# Nanobody mutations at a mixed surface of 7,8-dihydroneopterin aldolase

This site on 7,8-dihydroneopterin aldolase sets charged side chains beside prolines, aliphatic groups and glycine-containing loops. A binder must cover the nonpolar surface without taking water from polar groups that it cannot pair. All structures and effects described here are model predictions, untested by experiment.

Target: MADRIELTGLECFGYHGVFEEEKRTGQPFIVDITCWLDSTPAAASDNVADTVHYGELAEMAHRIVTGPARDLIETVAAEIADTAMKEWPILHAVEVTIHKPLAPIGLAFADVAVVARRSRRKA

Starting nanobody: QVQLVESGGGLVQVGGSLRLSCVVSGSTYSSYASGWYRQAPGKRREMVADILRTGRTFYAGSVKGRFTISRDNAKKTSYLQMNNVKPEDTGVYYCRLVLPEYYWGQGTQVTVSS

Computed backbone of the complex, before any changes:
């Protein structure tokens, strides 16, 4: 069973959405990231080089969400997940959740979110 | 018809305080997400603060620690408490409501004088 790092509730302001008002005005998004890895090397060495630096993880995700607008938050979540897997080869898997609580759906709701998952495990 | 009425704008001296209100009428919903946005002359409209249906708040970095967004769902009113105001806070302040569509008020002028 793999250990994990959890980054929860990262606040990002972005312009993602299919509607012109979303692209013009923007809205808050919330990002959660779970990383699965073997933390044994870092626990033994006490060295950040042997794990995922969660400050760097947060900055990467924030850059993508505050960066170029996409139509779909699925695309944004996938970009974060793919980037994490590329930047940190130590990761077994990553799960990225993007919340869009102000989505202009035309119905009352508390929240909407998408989840992207990536892993290295062979079938 | 959903209508948004902003009030509380006006002239305020640097370092002073002002409280903006946004009253919602014509809606059958008992709770809502709302926000305050502002526009200075020649600049785009920018987020100042948002409050979600859950009560979670977001602030622009330039106002964190000075402004507070809140709401009273029973009165269908959103508030922006502006403390320690600065000249760069000058602009037209718009209330935005998500119910479930986006609604905007007509705006209220805030002018910060030295």

Numbering is sequential along each chain. Mutated residues belong to the binder, and target residues are identified as such. Each round is compared with the parent, the best design so far.

## Round 1: Tyr29 to Ser and Gly55 to Asp

Under Tyr29 to Ser and Gly55 to Asp, predicted affinity holds steady. Neither position 29 in CDR1 nor position 55 in CDR2 touches the target consistently, before or after, which probably explains the indifference. The parent stays.

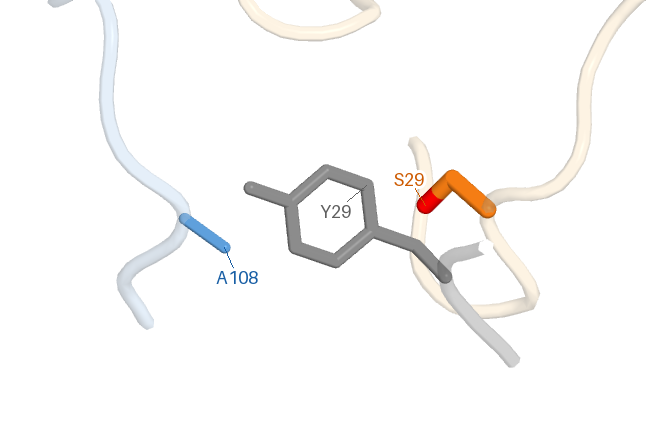
Tyr29 to Ser with target Ala108, showing the old side chain in gray, the new in orange and the target in blue. These views use one predicted model apiece and draw its polar contacts as dashes; the description keeps to bonds found in a majority of the models.

## Round 2: Tyr29 to Arg

The predicted binding outcome for Tyr29 to Arg is a wash. The arginine only grazes target Ala108, while binder Arg96 loses its hydrogen bond to the backbone of target Gly26. The mutation is not kept.

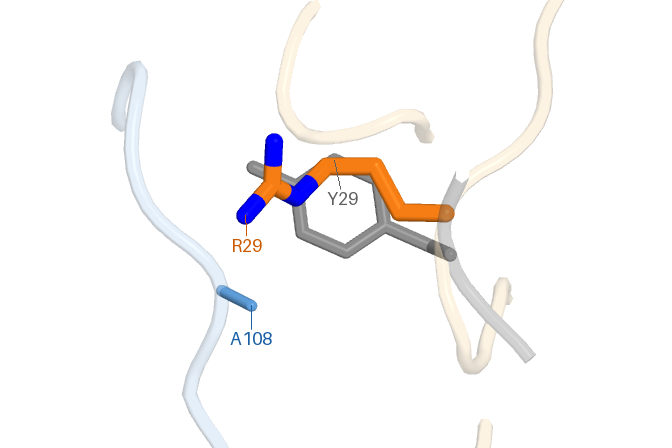
Tyr29 to Arg, with target Ala108.

## Round 3: Pro100 to Leu and Glu101 to Gln

Given Pro100 to Leu and Glu101 to Gln, the binder is expected to bind no differently. In CDR3, leucine rests against target Gly106 as proline does, and glutamine brushes target Pro104 where glutamate has no lasting contact. The extra bulk and the removed charge seem to add little, and the parent stands.

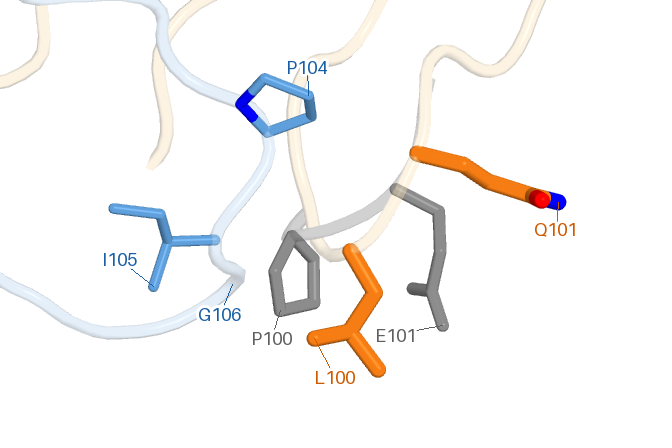
Pro100 to Leu and Glu101 to Gln by target Pro104, Ile105 and Gly106, with the old binder overlaid on the new pose.

## Round 4: Asp50 to Glu and Arg96 to Tyr

Upon mutation of Asp50 to Glu and Arg96 to Tyr, the complex is predicted to form less readily. In the parent, Asp50 of CDR2 lies against target Pro28 and Leu102, and binder Arg96 of CDR3 hydrogen-bonds to the target Gly26 backbone. The variant cannot be placed reliably, so contacts cannot explain the loss. Both mutations are dropped.

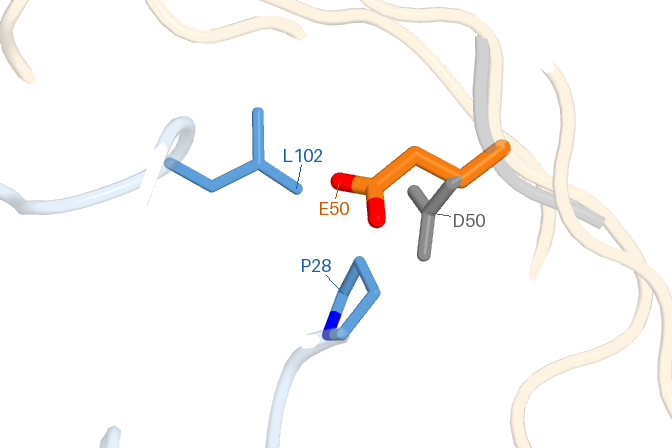
Asp50 to Glu by target Pro28 and Leu102, with the variant overlaid on the parent's pose.

## Round 5: Arg96 to Leu and Pro100 to Ala

Under Arg96 to Leu and Pro100 to Ala, predicted affinity goes up sharply. The new residues themselves touch little: Leu96 gives up the bond to target Gly26 and skims target Thr25, while binder Ala100 lightly meets target Pro104, Ile105 and Gly106.

Their CDR3 neighbours gain more. Binder Val98 now packs against target Pro104, binder Tyr102 reaches target Thr25, and binder Leu99 forms a backbone-to-backbone hydrogen bond with target Ile105. Removing a long cation and a rigid proline may let the loop settle against the target, although neither mutation can be credited alone. Both enter the parent.

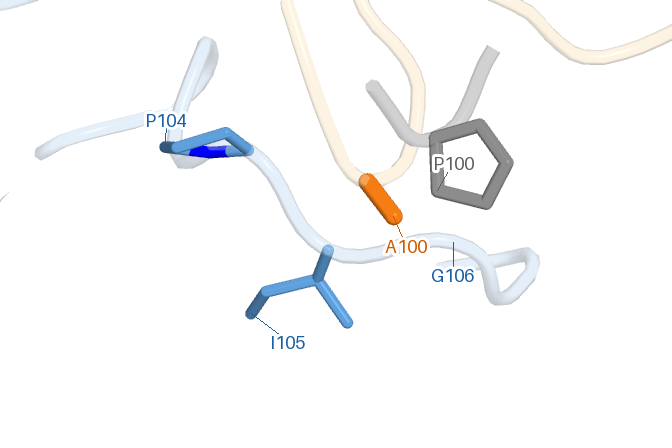
Pro100 to Ala by target Pro104, Ile105 and Gly106, with the old binder overlaid on the new pose.

## Round 6: Tyr29 to Asp

Against the new parent, Tyr29 to Asp brings neither gain nor loss in computed binding. Neither residue holds a target contact, so the added charge presumably stays in solvent. Tyrosine remains.

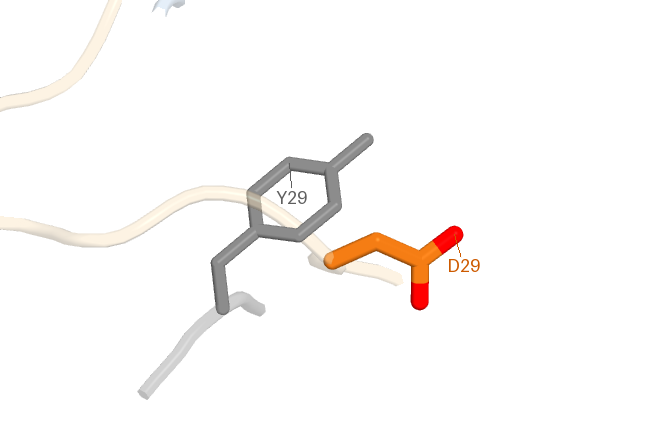
Tyr29 to Asp, with no target residue near enough to draw.

## Round 7: Asp50 to Leu

Given Asp50 to Leu, the binder is expected to bind better. Leucine meets the same target residues as aspartate, Pro28 and Leu102. Both are nonpolar, so a hydrocarbon probably covers them without the cost of dehydrating a carboxylate.

Elsewhere, binder Ser31 gains contact with target Ala108 and framework Tyr37 hydrogen-bonds to the target Gly26 backbone, while binder Leu52 leaves target Leu102. Leu50 is carried forward.

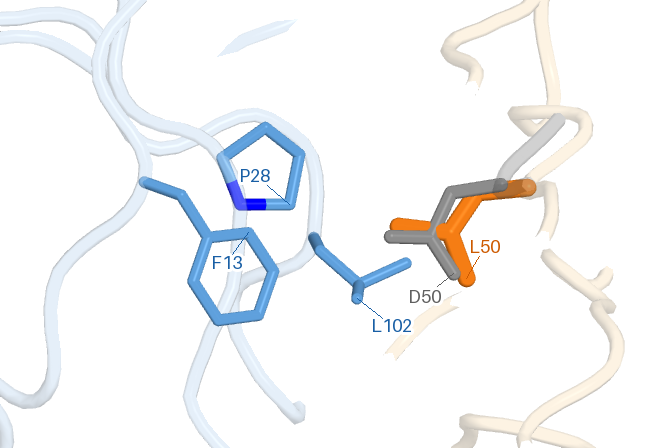
Asp50 to Leu, with target Phe13, Pro28 and Leu102.

## Round 8: Phe58 to Pro and Tyr102 to Leu

With Phe58 to Pro and Tyr102 to Leu, the modelled complex forms far less readily. Phe58 in CDR2 covers target Glu11, Pro28 and Ile30, whereas proline scarcely reaches the first of these. Tyr102 in CDR3 spans target Glu21, Glu22, Thr25 and Pro104, of which leucine retains only Glu21.

Binder Ser31 also loses target Ala108. A new hydrogen bond from binder Arg53 to the target Ala103 backbone apparently cannot offset so much lost packing, and the pair is discarded.

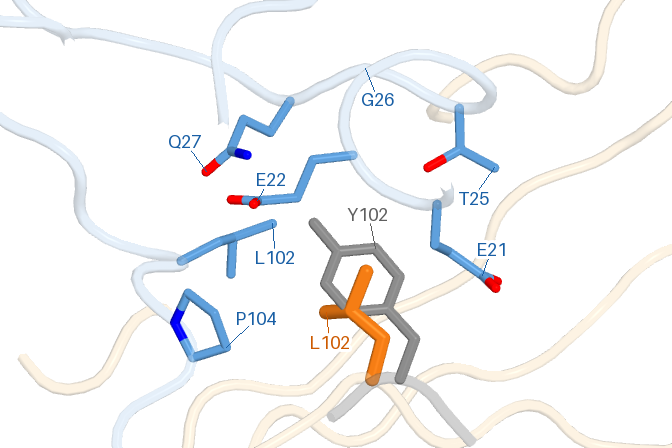
Tyr102 to Leu, with target residues including Glu21, Glu22, Thr25 and Pro104.

## Round 9: Phe58 to Ile and Tyr102 to Phe

Under Phe58 to Ile and Tyr102 to Phe, predicted affinity goes up. Isoleucine keeps target Glu11 and Pro28 but not Ile30, and phenylalanine keeps target Glu21, Thr25 and Pro104 but not Glu22. Binder Arg53 switches its hydrogen bond from the backbone of target Ile105 to that of target Ala103.

Both substitutions preserve nonpolar bulk, and losing the hydroxyl may make the ring easier to bury, but the contacts alone do not explain the gain. The two pass together into the parent.

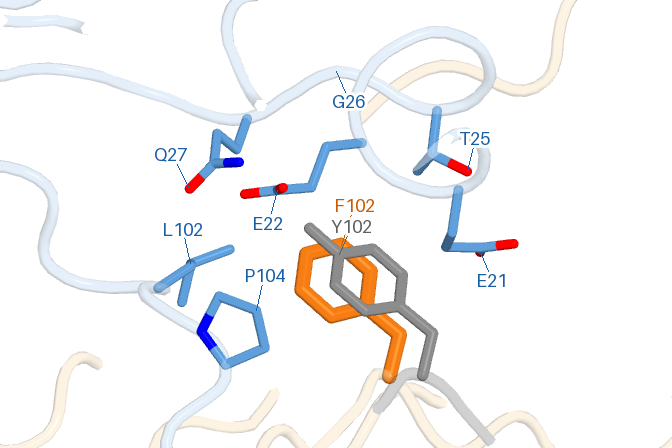
Tyr102 to Phe, with target residues including Glu21, Glu22, Thr25 and Pro104.

## Round 10: Arg56 to Ile

The computed binding outcome for Arg56 to Ile is a wash. This CDR2 arginine forms a salt bridge with target Glu11 and leans on target Ile30, while isoleucine makes no stable contact. The ion pair may repay little more than its desolvation cost, as is common at protein surfaces. Arg56 stays.

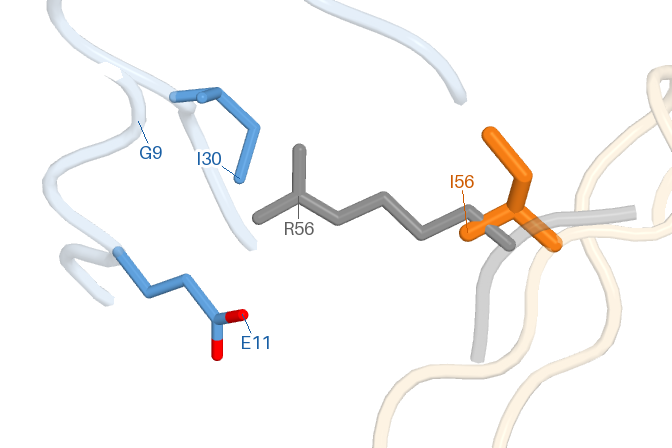
Arg56 to Ile, with target Gly9, Glu11 and Ile30.

## Round 11: Ala100 to Ser

Given Ala100 to Ser, the binder is predicted to bind about as well. Either small residue just skirts target Pro104, Ile105 and Gly106, and the hydroxyl finds no hydrogen-bond partner on the target. Alanine is retained.

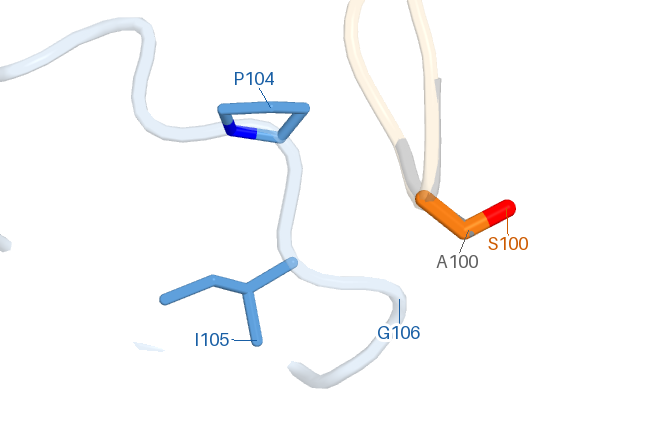
Ala100 to Ser, with target Pro104, Ile105 and Gly106.

## Round 12: Phe102 to Arg

Upon mutation of Phe102 to Arg, the complex is expected to form less readily. Arginine still lies along target Glu21 and hydrogen-bonds to target Thr25 and the Gly26 backbone. However, it loses target Pro104, and framework Trp104 of the binder no longer covers target Thr25. The polar bonds seem a poor exchange for ring packing, and Phe102 stays.

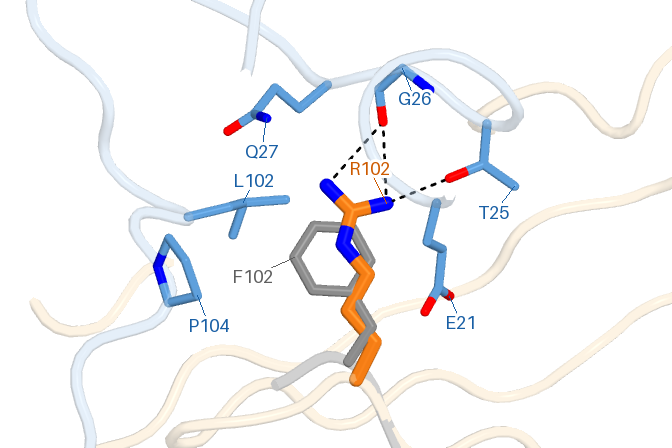
Phe102 to Arg, with target residues including Glu21, Thr25, Gly26 and Pro104.

## Round 13: Tyr29 to Trp and Ile58 to Ala

Under Tyr29 to Trp and Ile58 to Ala, predicted affinity goes down. Position 29 remains without a steady partner, and alanine forfeits the packing against target Glu11 and Pro28. That truncation is the likelier cause, even though binder Arg53 regains its bond to the target Ile105 backbone. Neither mutation is kept.

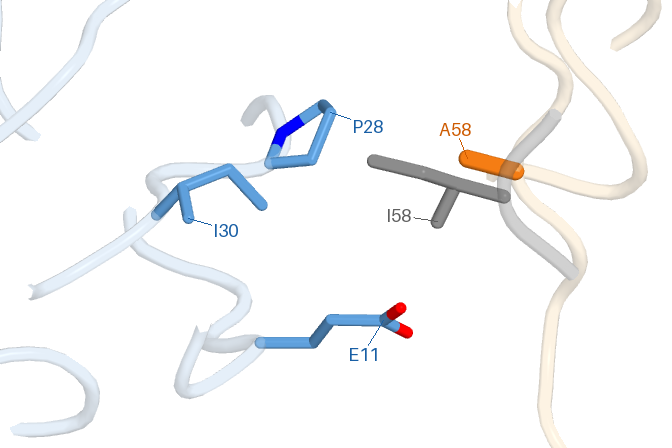
Ile58 to Ala, with target Glu11, Pro28 and Ile30.

## Round 14: Leu99 to Val and Phe102 to Gly

The predicted binding outcome for Leu99 to Val and Phe102 to Gly is a large loss. In the parent, these positions supply the backbone bond to target Ile105 and the ring over target Glu21, Thr25 and Pro104. The variant has no trustworthy pose, so removal of the ring is only a plausible cause. The parent stands.

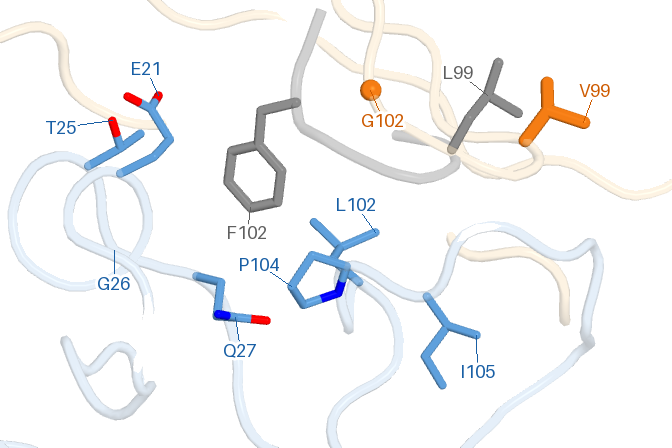
Phe102 to Gly and Leu99 to Val, with target residues including Glu21, Thr25, Pro104 and Ile105.

## Round 15: Phe102 to Glu

Given Phe102 to Glu, the binder is expected to bind far worse. Glutamate loses target Thr25 and Pro104 and touches only target Glu21, bringing two negative charges close together. Repulsion probably compounds the lost packing, which would fit the milder penalty for arginine. The mutation is rejected.

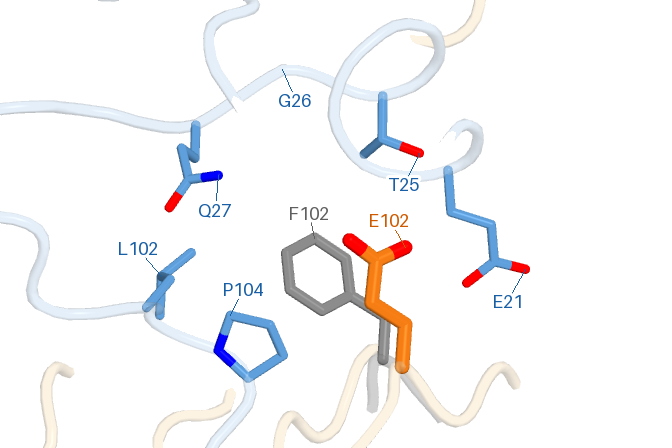
Phe102 to Glu, with target residues including Glu21, Thr25 and Pro104.

## Round 16: Tyr29 to Ser

With Tyr29 to Ser alone, the modelled complex forms as readily as before. Neither side chain engages the target steadily, so this ring appears dispensable for binding. The parent is unchanged.

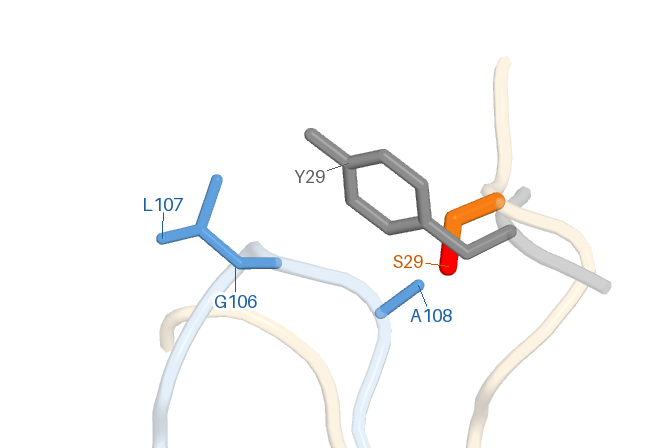
Tyr29 to Ser, with target Gly106, Leu107 and Ala108.

## Round 17: Tyr29 to Trp

Under Tyr29 to Trp, computed affinity holds steady. The larger ring likewise finds no lasting contact and is not adopted. Its neutrality on the same parent points to Ile58 to Ala as the source of the loss in round 13.

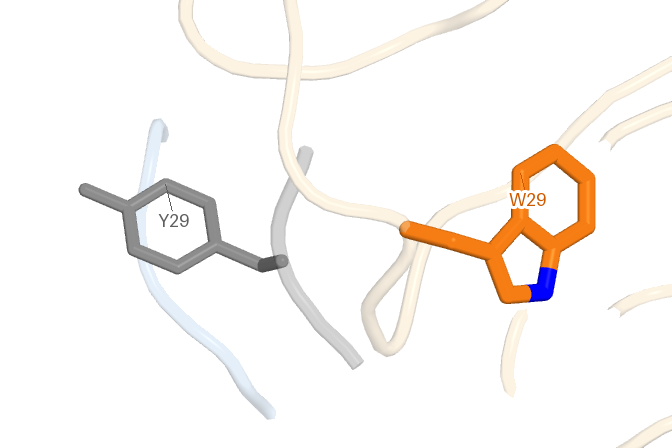
Tyr29 to Trp, with the old binder overlaid on the new pose and no target residue near enough to draw.

## Round 18: Phe102 to Pro

Relative to the parent, Phe102 to Pro brings a large loss in predicted binding. Of the ring's contacts, only a faint touch on target Glu21 survives. The disruption also spreads: binder Leu50 leaves target Leu102, and binder Arg53 and Leu99 lose their bonds to the backbone of target Ala103 and Ile105, respectively. Proline may distort CDR3 as well as removing aromatic surface. Phe102 is retained.

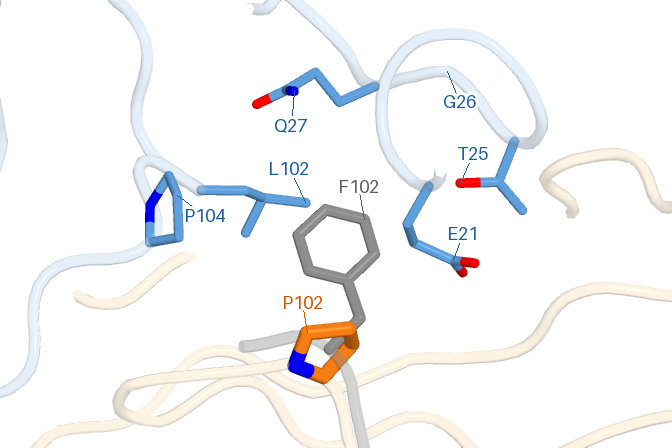
Phe102 to Pro, with target residues including Glu21, Thr25, Leu102 and Pro104.

## Round 19: Tyr29 to Asp and Leu99 to Gly

Given Tyr29 to Asp and Leu99 to Gly, the binder is expected to bind no differently. Aspartate grazes target Gly106 where tyrosine has no steady contact. Glycine preserves leucine's backbone bond to target Ile105, whose backbone binder Arg53 now also reaches. Position 99 thus seems to act through its main chain, suggesting that the missing ring dominates round 14. The parent stays.

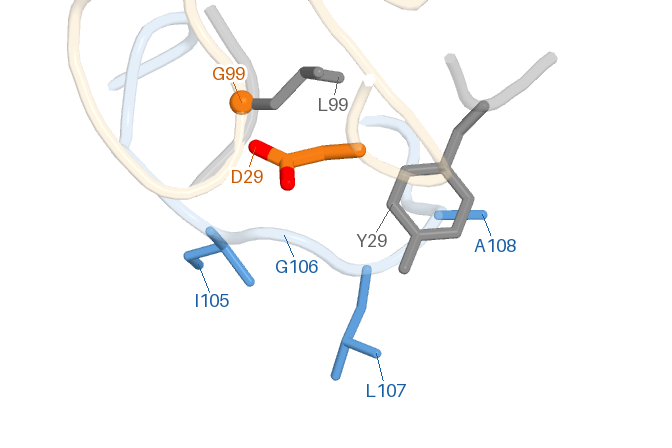
Leu99 to Gly and Tyr29 to Asp, with target Ile105, Gly106, Leu107 and Ala108.

## The resulting design

The best design carries Asp50 to Leu, Phe58 to Ile, Arg96 to Leu, Pro100 to Ala and Tyr102 to Phe. It is predicted to bind far better than the starting nanobody, with moderate confidence in the modelled interface.

Final nanobody: QVQLVESGGGLVQVGGSLRLSCVVSGSTYSSYASGWYRQAPGKRREMVALILRTGRTIYAGSVKGRFTISRDNAKKTSYLQMNNVKPEDTGVYYCLLVLAEFYWGQGTQVTVSS

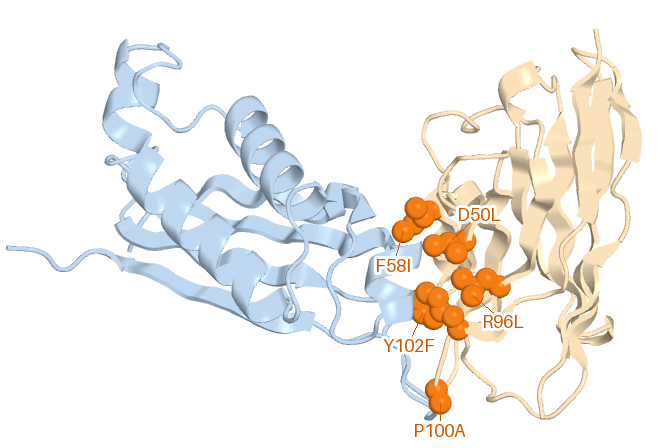
The whole final complex, with the target pale blue, the binder pale orange and side chains that differ from the start as orange spheres.

## What this target wants from a binder

The predictions favor an aromatic ring at binder position 102, spanning target Glu21, Thr25 and Pro104. They also favor leucine over aspartate at binder position 50, against target Pro28 and Leu102, and a substantial nonpolar side chain such as isoleucine at binder position 58. In CDR3, Leu96 and Ala100 are favored as a pair, apparently because they let the main chain at 99 meet target Ile105.

Around this core, binder Ser31, Tyr37, Arg44 and Arg53 hydrogen-bond to the target backbone, and binder Trp104 to target Glu21, although no mutation tests them. Binder position 29 accepts widely varied chemistry, and the Arg56 salt bridge and Leu99 side chain appear dispensable.

The predictions disfavor trimming binder position 58 to alanine and, above all, giving up the ring at 102. Arginine there costs predicted affinity despite its new hydrogen bonds, while proline, or a negative charge beside target Glu21, costs far more.